# Mutations in an antibody Fv directed at V-type proton ATPase subunit H

Target, V-type proton ATPase subunit H: MDIRGAVDAAVPTNIIAAKAAEVRANLVNWQSYLQSQMISAEDCEFIKKFEVANSEEKQIILTKEGHQCAKTFLNLMAHISKEQTVQYILTLIDDTLQVMSEMMVEDIL

Starting Fv, heavy and light variable domains: VH: EVQLVQSGAEVKKPGSSVKVSCKASGGTFDYYEYSWVRQAPGQGLEWMGGINFLVDALNYAQKFQGRVTITADESTSTAYMELSSLRSEDTAVYYCARVDYSKYDDAPSWGQGTLVTVSS VL: NFMLTQPHSVSESPGKTVTISCTRSSGSISSYQVYWYQQRPGSAPTTVIYRNSDRPSGVPDRFSGSIDSSSNSASLTISGLKTEDEADYYCQSGGGSGFNKVFGGGTKLTVL

A model of the two together, with the target as the first chain:
């Protein structure tokens, strides 16, 4: 469980949350990646919108643009290898999974 | 303005290797991308590969895969391109280009070029 | 992978305007930024347009770049043409398989 292993059960939750917050605070300069031709304009536009959206906005984005979300994260993970940037992308993927989980819980309750 | 200074012209025999250097003053590599581009006499520009420290990527054009090696030495602020198994059609001017993504004006800067002549 | 097609040559008189096209064969021209390089005879290339339409310091504002999604092309436009603009011009973009960066074939601009 590579994406969620540091968050779930193998490591104390408060240490993981503190490290995730540190990673989230160091925003990636996506414009530089766009300029280097390492990401597409479509992926750049999506990730910039998604990273600043609150939980409710992320739910709306995922409902309307789920295919673009999956495409963007797959492209970023396949093409970006810098450790700091990969860690940041993983926190966004984790946010996505948490929002999706909240959406499912809300539907049940 | 960044000045990229490349190593001098070389004359090589078929089957040998050449290593071209590209030196700039100062800085850390974290925001640099180096590209290597060649131009055969009377021909256009051809991308050979590049090393991108912003994303920790090293890429080679398929045409040169297995013959080209791109490296860098941060302590001397120097990038290198080595082309092995040289043929006469490798006669060209070899350019380095560098982008510094930490700058507002981050347009690519070009070295002066290095002529490599492959002849028997 | 993809190709960038440019006209082989263009010519125009001093003071006039010329446009050099750069058509992408596959994928969208708007997905990856386009760069334009000028190469005078016997000289290294220099960058005249980056990020589709931006000019580096020292490049006069009579050089402009644009993207047209409907024709899947980029354009370099040089107004107020001067004899010193006589050079080869190359477009360049990315996003090919394996992160390949691709140059157009080049356009020889003659100022008559």
């Amino acid at each position: 469980m590579d994406i969620r292993g540091a968050v779930d059960a193998a490591v104390p939750t408060n240490i993981i949350a503190a490290k995730a917050a540190e990673v989230r605070a160091n925003l990636v300069n996506w414009q530089s990646y766009l300029q280097s031709q390492m990401i597409s304009a479509e992926d750049c536009e999506f990730i910039k919108k998604f990273e600043v959206a609150n939980s409710e906005e992320k739910q709306i984005i995922l409902t309307k643009e789920g295919h673009q979300c999956a495409k963007t994260f797959l492209n970023l993970m396949a093409h970006i290898s810098k450790e700091q940037t990969v860690q940041y992308i993983l926190t966004l993927i984790d946010d996505t999974l948490q929002v999706m989980s909240e959406m499912m819980v809300e539907d049940i309750l | 303005e960044v000045q990229l200074v490349q190593s001098g012209a070389e004359v090589k025999k078929p089957g040998s290797s050449v290593k071209v250097s590209c030196k700039a003053s100062g800085g850390t590599f974290d925001y640099y991308e180096y590209s290597w581009v060649r131009q055969a006499p009377g021909q256009g520009l051809e991308w050979m590969g590049g090393i991108n420290f912003l994303v920790d990527a090293l890429n080679y054009a398929q045409k040169f895969q297995g013959r080209v090696t791109i490296t860098a030495d941060e302590s001397t602020s120097t990038a290198y391109m080595e082309l092995s198994s040289l043929r006469s059609e490798d006669t060209a001017v070899y350019y380095c280009a560098r982008v510094d993504y930490s700058k507002y004006d981050d347009a690519p800067s070009w070295g002066q070029g290095t002529l490599v002549t492959v002849s028997s | 992978n993809f190709m960038l097609t440019q006209p082989h040559s263009v010519s125009e008189s001093p003071g006039k305007t010329v446009t050099i096209s750069c058509t992408r064969s596959s994928g969208s021209i708007s997905s990856y930024q386009v760069y334009w390089y000028q190469q005078r005879p016997g000289s290294a290339p220099t960058t005249v347009i980056y990020r589709n339409s931006d000019r580096p310091s020292g490049v006069p504002d009579r050089f402009s770049g644009s993207i047209d999604s409907s024709s899947n092309s980029a354009s370099l436009t040089i107004s107020g043409l001067k004899t010193e603009d006589e050079a080869d011009y190359y477009c360049q973009s990315g996003g090919g398989s394996g992160f390949n960066k691709v140059f157009g074939g080049g356009t020889k601009l003659t100022v008559l």

The site centers on a helical stretch of the target, Ser32 to Ser36, and the following loop, Gln37 to Ser40. It extends to Ala41, Glu42 and His79 in helices and to Lys82 in another loop. Binder residues are labeled heavy or light, and numbering runs sequentially along each chain rather than following an antibody scheme.

All structures and binding effects described here are computed, and none is measured. Each step mutates the best design so far, called the parent, and is compared with it.

## Heavy-chain acids near target Ser36 and Lys82

Step 1 combines heavy E33R and heavy D56N, and the result is a large predicted loss of affinity. In the parent, heavy Glu33 just grazes target Ser36, and heavy Asp56 rests against target Lys82. The variant cannot be placed reliably on the target, so its contacts are unknown. Removing two acids and adding an arginine may be unfavorable near a target lysine, but the effects of the two mutations cannot be separated.

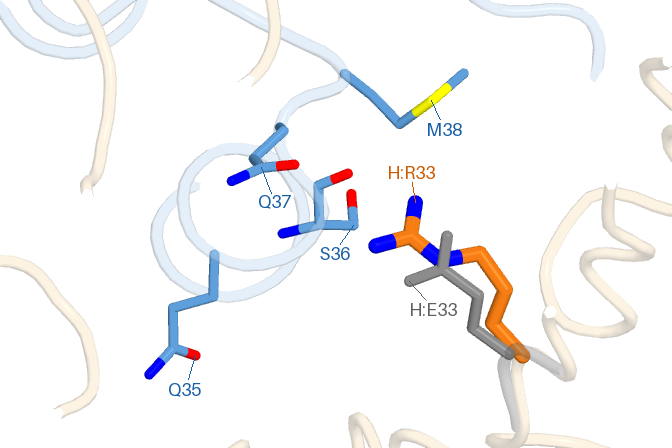
Heavy E33R, overlaid on the parent's pose, with the old side chain in gray, the new one in orange and target Gln35, Ser36, Gln37 and Met38 in blue. In every panel, a dashed line is a polar contact in that particular model; the description keeps to bonds found in a majority of the models.

Step 2 makes heavy E33D, and the variant is predicted to associate about as readily as the parent. Aspartate keeps the negative charge on a shorter side chain and, like glutamate, makes only marginal contact with target Ser36. The length of the acid seems to matter little here, and the mutation is not retained.

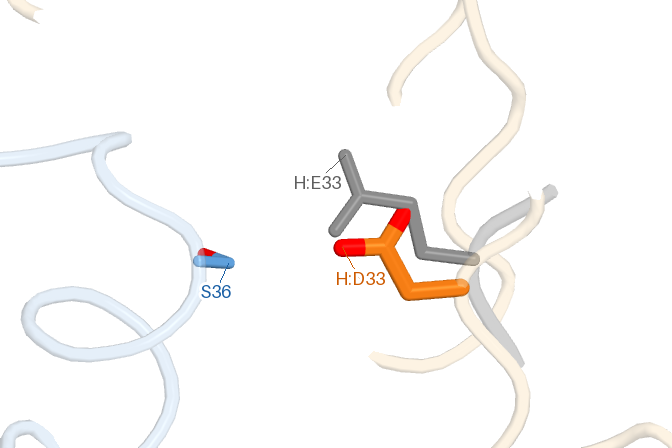
Heavy E33D beside target Ser36.

## Aromatic contacts along the target helix and loop

In step 3, light Y32G and light F99L render the modelled binder less sticky toward the target. The parent's light Tyr32 lies across target Gln37, Ile39 and Ser40, while light Phe99 sits against target Met38 and His79. No dependable structure emerges for the variant complex. Glycine removes a broad packing surface and makes the backbone more flexible, a plausible cost, although this step isolates neither mutation.

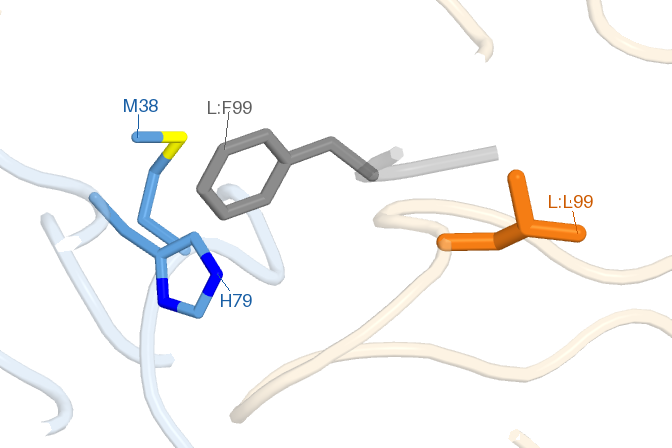
Light F99L with target Met38 and His79.

The step 4 variant, heavy Y101W with light F99S, roughly keeps its predicted affinity. Heavy Tyr101 contacts target Ser32, Gln35 and Ser36, and tryptophan retains only Gln35 and Ser36. Light Ser99 scarcely reaches target Met38 and His79, and heavy Asp106 loses its hydrogen bond to target Gln35. The contacts do not explain why these losses are tolerated. The parent is unchanged.

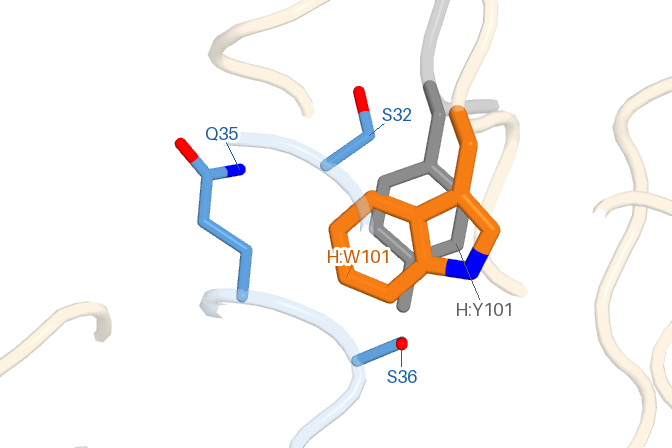
Heavy Y101W with target Ser32, Gln35 and Ser36.

Step 5 turns to heavy A57V and light Y35E. Together they make little difference to computed binding. Heavy Val57 packs against target Met38, which alanine only brushes. However, light Tyr35 hydrogen-bonds to the backbone of target Gln35, whereas glutamate finds no lasting partner, and light Arg51 also loses its packing on that glutamine. A hydrophobic gain may offset these losses. Neither mutation is carried forward.

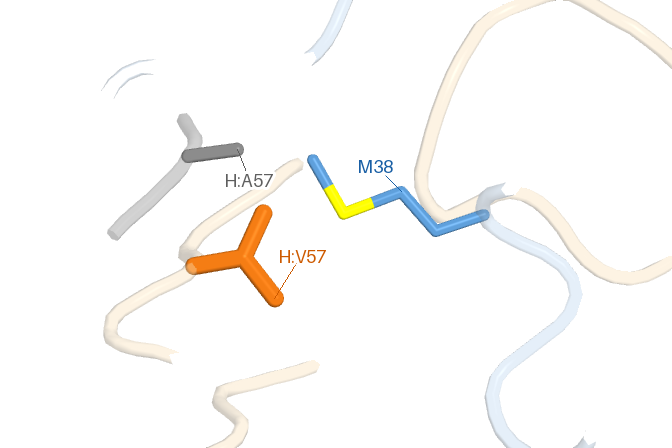
Heavy A57V beside target Met38.

## Heavy CDR2 at target Ser32

In the model for step 6, heavy L54D appears to leave the Fv better at binding the target. Leucine simply leans on target Ser32, while aspartate forms a hydrogen bond with it. Nearby, heavy Asp56 gains a salt bridge to target Lys82. A small polar side chain probably suits the serine hydroxyl better than a hydrocarbon does. This variant becomes the parent.

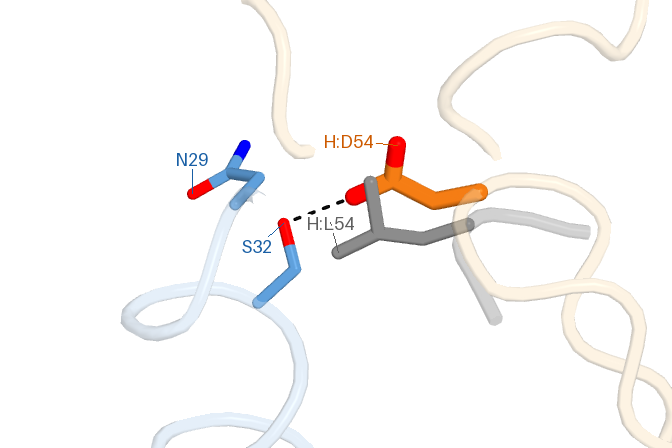
Heavy L54D with target Asn29 and Ser32, the earlier binder overlaid on the new pose.

Step 7 introduces heavy D54Y, which brings a predicted loss of affinity. Tyrosine trades the hydrogen bond to target Ser32 for packing, and adds a hydrogen bond to target Asn29 and a backbone hydrogen bond to target Lys82. Heavy Asp56 gains a backbone hydrogen bond to target Ser81 but loses its salt bridge, and heavy Tyr101 stops packing on target Gln35. The new contacts apparently do not compensate for the lost acid and the disturbed neighbors, so heavy Asp54 stays.

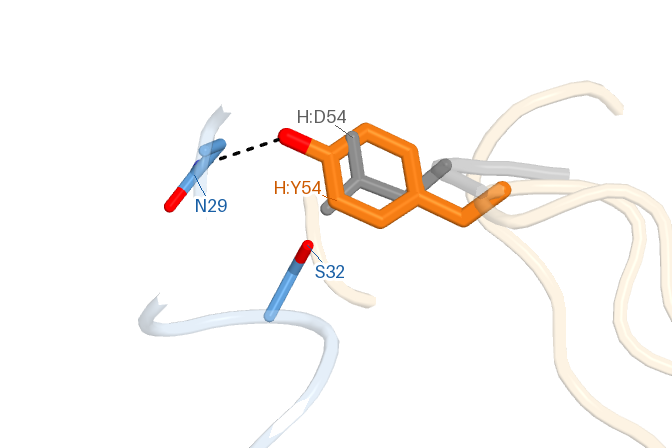
Heavy D54Y with target Asn29 and Ser32.

## The CDR1 loops at target Ser36 to Ser40

Step 8 makes heavy E33L, and the variant is expected to associate less readily than the parent. Leucine packs against target Ser36, which glutamate hardly touches, so closer contact alone does not help. Together with the neutral aspartate in step 2, this suggests that the position prefers an acidic, or at least polar, side chain.

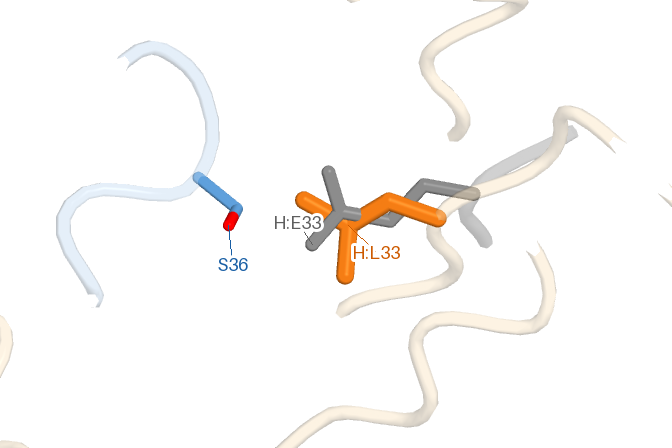
Heavy E33L beside target Ser36.

In step 9, light Y32H weakens the binder's predicted hold on the target. Histidine keeps the tyrosine's contacts with target Gln37 and Ser40 but not with Ile39. Elsewhere, heavy Glu33 settles against target Ser36, and heavy Val55 loses its packing on target Met38. The smaller, more polar ring probably covers the loop less well, a reading consistent with the glycine variant in step 3.

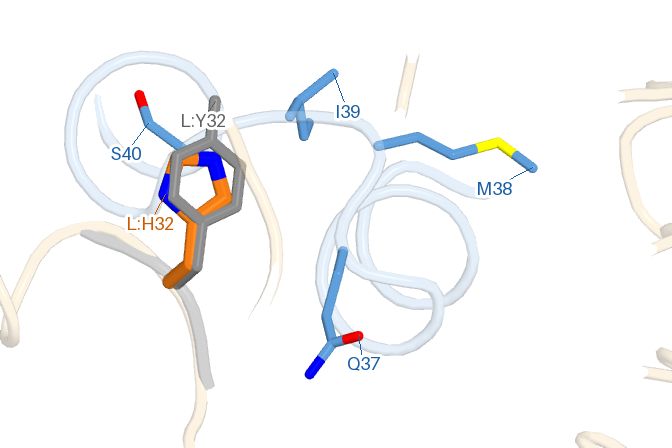
Light Y32H with target Gln37, Met38, Ile39 and Ser40.

## Both chains around target Ser32 to Gln37

The step 10 variant, heavy D54M with light R51Y, loses affinity in the prediction. Methionine replaces the hydrogen bond to target Ser32 with packing and makes a backbone hydrogen bond to target Lys82. Light Tyr51 rests on target Gln35 as arginine does, and light Tyr35 gains contact with target Gln37. As in step 7, the heavy Asp56 salt bridge and the packing of heavy Tyr101 on target Gln35 disappear. The repetition points toward heavy position 54, though the light mutation may contribute.

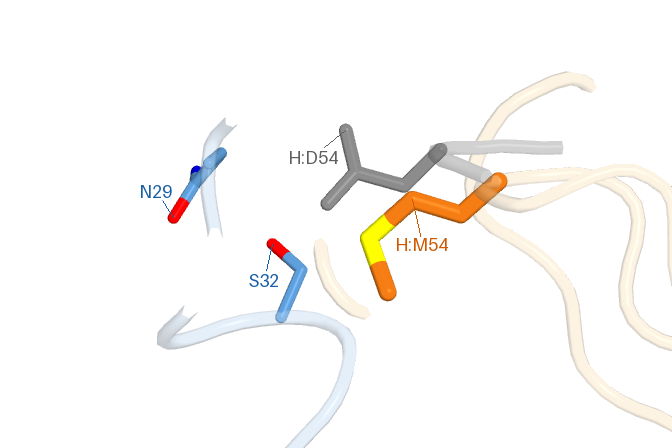
Heavy D54M with target Asn29 and Ser32.

Step 11 pairs heavy N52R with light S93Y. The pair hurts computed binding. Heavy Asn52 only skims target Ser36, whereas arginine hydrogen-bonds to it and to the side chain and backbone of target Ser32, against which it also packs. Light position 93 stays at the fringe of target Gln37. New backbone hydrogen bonds link light Gly94 to target Gln37 and heavy Asp56 to target Ser81.

Against these gains, the hydrogen bonds from heavy Asp54 to target Ser32 and from light Ser31 to target Glu42 are lost, along with the salt bridge to target Lys82. The arginine may be displacing existing interactions as it makes its own. The step 6 design remains the parent.

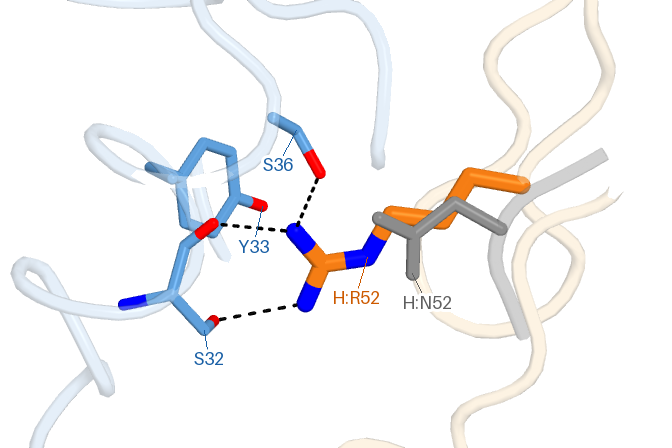
Heavy N52R with target Ser32, Tyr33 and Ser36.

## Heavy CDR2 between target Met38 and Lys82

As modelled in step 12, heavy V55L and heavy D56E leave the Fv better at binding the target. Leucine keeps valine's contacts with target Tyr33 and Met38 and also reaches Ser32. Glutamate still lies against target Lys82, but makes a backbone hydrogen bond to target Ser81 and no salt bridge. Heavy Asp54 also loses its hydrogen bond to target Ser32, so neither interaction gained in step 6 seems indispensable. Fuller packing may outweigh the losses, though the credit cannot be divided. Both mutations pass into the parent.

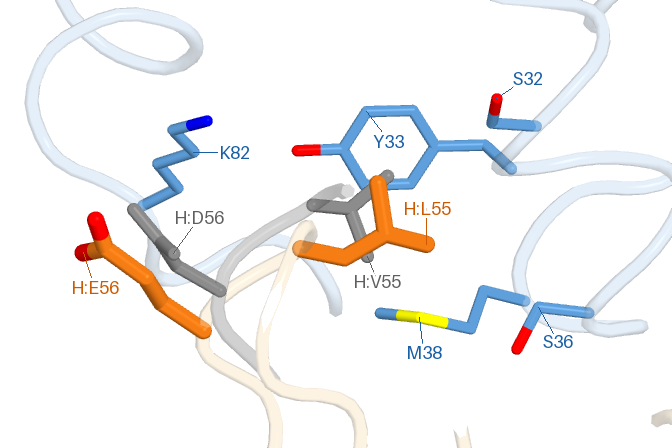
Heavy V55L and heavy D56E with target Ser32, Tyr33, Ser36, Met38 and Lys82.

Step 13 combines heavy E56H and heavy A57M, giving a predicted drop in affinity. Histidine stays against target Lys82 but lacks the backbone hydrogen bond to target Ser81. Methionine contacts target Met38, as alanine already does in this parent. Heavy Leu55 loses contact with target Ser32, and heavy Glu33 loses a hydrogen bond that the parent makes to target Ser36. Removing the acid beside the lysine, crowding the loop, or both could be responsible. Neither mutation is kept.

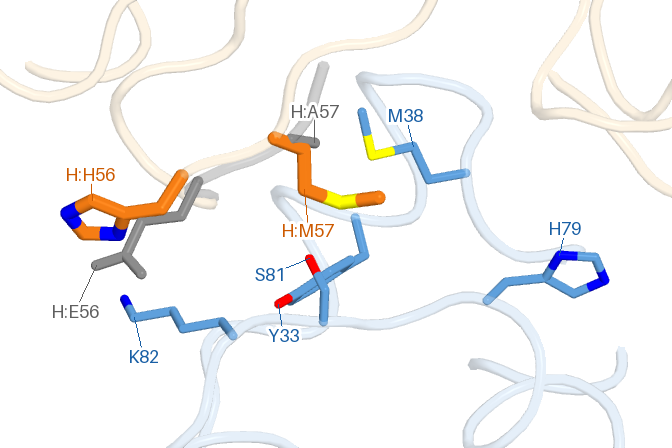
Heavy E56H and heavy A57M with target Tyr33, Met38, His79, Ser81 and Lys82.

## Light CDR1 and CDR3 at the target helix and Met38

Step 14 makes light Q33Y and light F99L, and the variant is predicted to associate more readily than the parent. Light Tyr33 preserves glutamine's backbone hydrogen bond to target Gln37, packs against target Leu34 and Gln35, and hydrogen-bonds to target Gln31. Light Leu99 contacts target Met38 and His79, as phenylalanine does. The added contacts suggest that tyrosine's ring and hydroxyl suit this partly hydrophobic, partly polar surface, but its effect is not isolated. Both mutations are retained.

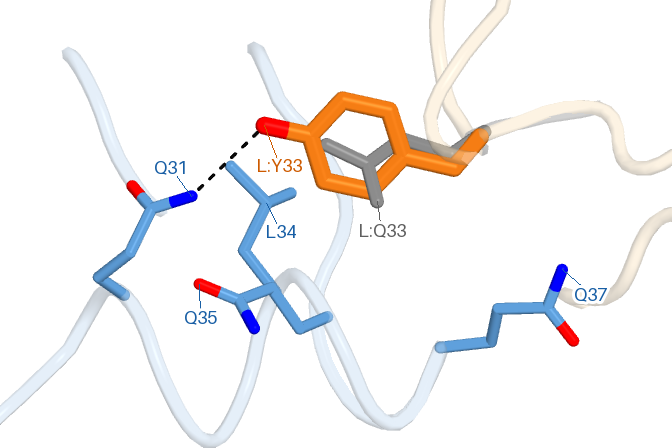
Light Q33Y with target Gln31, Leu34, Gln35 and Gln37.

## The whole interface

The best design overall carries heavy L54D, V55L and D56E with light Q33Y and F99L. Its predicted binding is far better than that of the starting Fv, and its interface is modelled with confidence.

Final Fv: VH: EVQLVQSGAEVKKPGSSVKVSCKASGGTFDYYEYSWVRQAPGQGLEWMGGINFDLEALNYAQKFQGRVTITADESTSTAYMELSSLRSEDTAVYYCARVDYSKYDDAPSWGQGTLVTVSS VL: NFMLTQPHSVSESPGKTVTISCTRSSGSISSYYVYWYQQRPGSAPTTVIYRNSDRPSGVPDRFSGSIDSSSNSASLTISGLKTEDEADYYCQSGGGSGLNKVFGGGTKLTVL

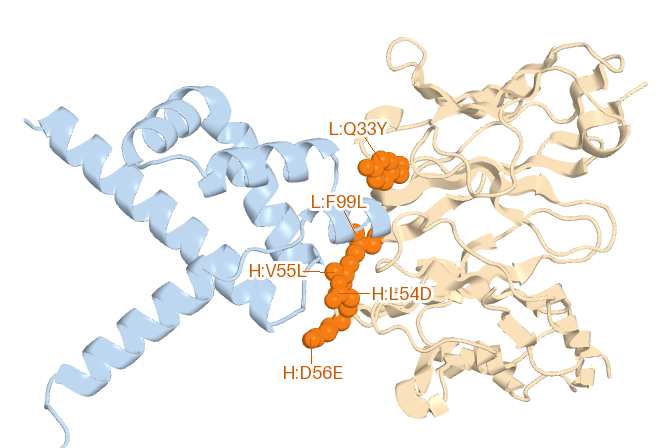
The final complex, with the target in pale blue, the binder in pale orange and the side chains that differ from the start as orange spheres.

On the heavy chain, the predictions favor acids at positions 33, 54 and 56, facing target Ser36, Ser32 and Lys82, with leucine at 55 against target Tyr33 and Met38. Heavy Tyr101 and Asp106 complete the contact around target Gln35.

On the light chain, they favor tyrosines at 32 and 33 to cover the target loop and helix, while leucine suffices at 99. Polar side chains supply the surrounding hydrogen bonds: light Ser31 to target Glu42, light Gln92 to target Gln37, and light Tyr35 and Lys101 to the target backbone.

The predictions disfavor bulky uncharged residues at heavy 54, leucine at heavy 33 and smaller side chains at light 32. Arginine at heavy 33 or 52 also looks unpromising, although each appears only alongside another mutation. Extra contacts alone are a poor guide on this target, and the favored designs combine an acidic heavy-chain surface with broad aromatic cover from the light chain.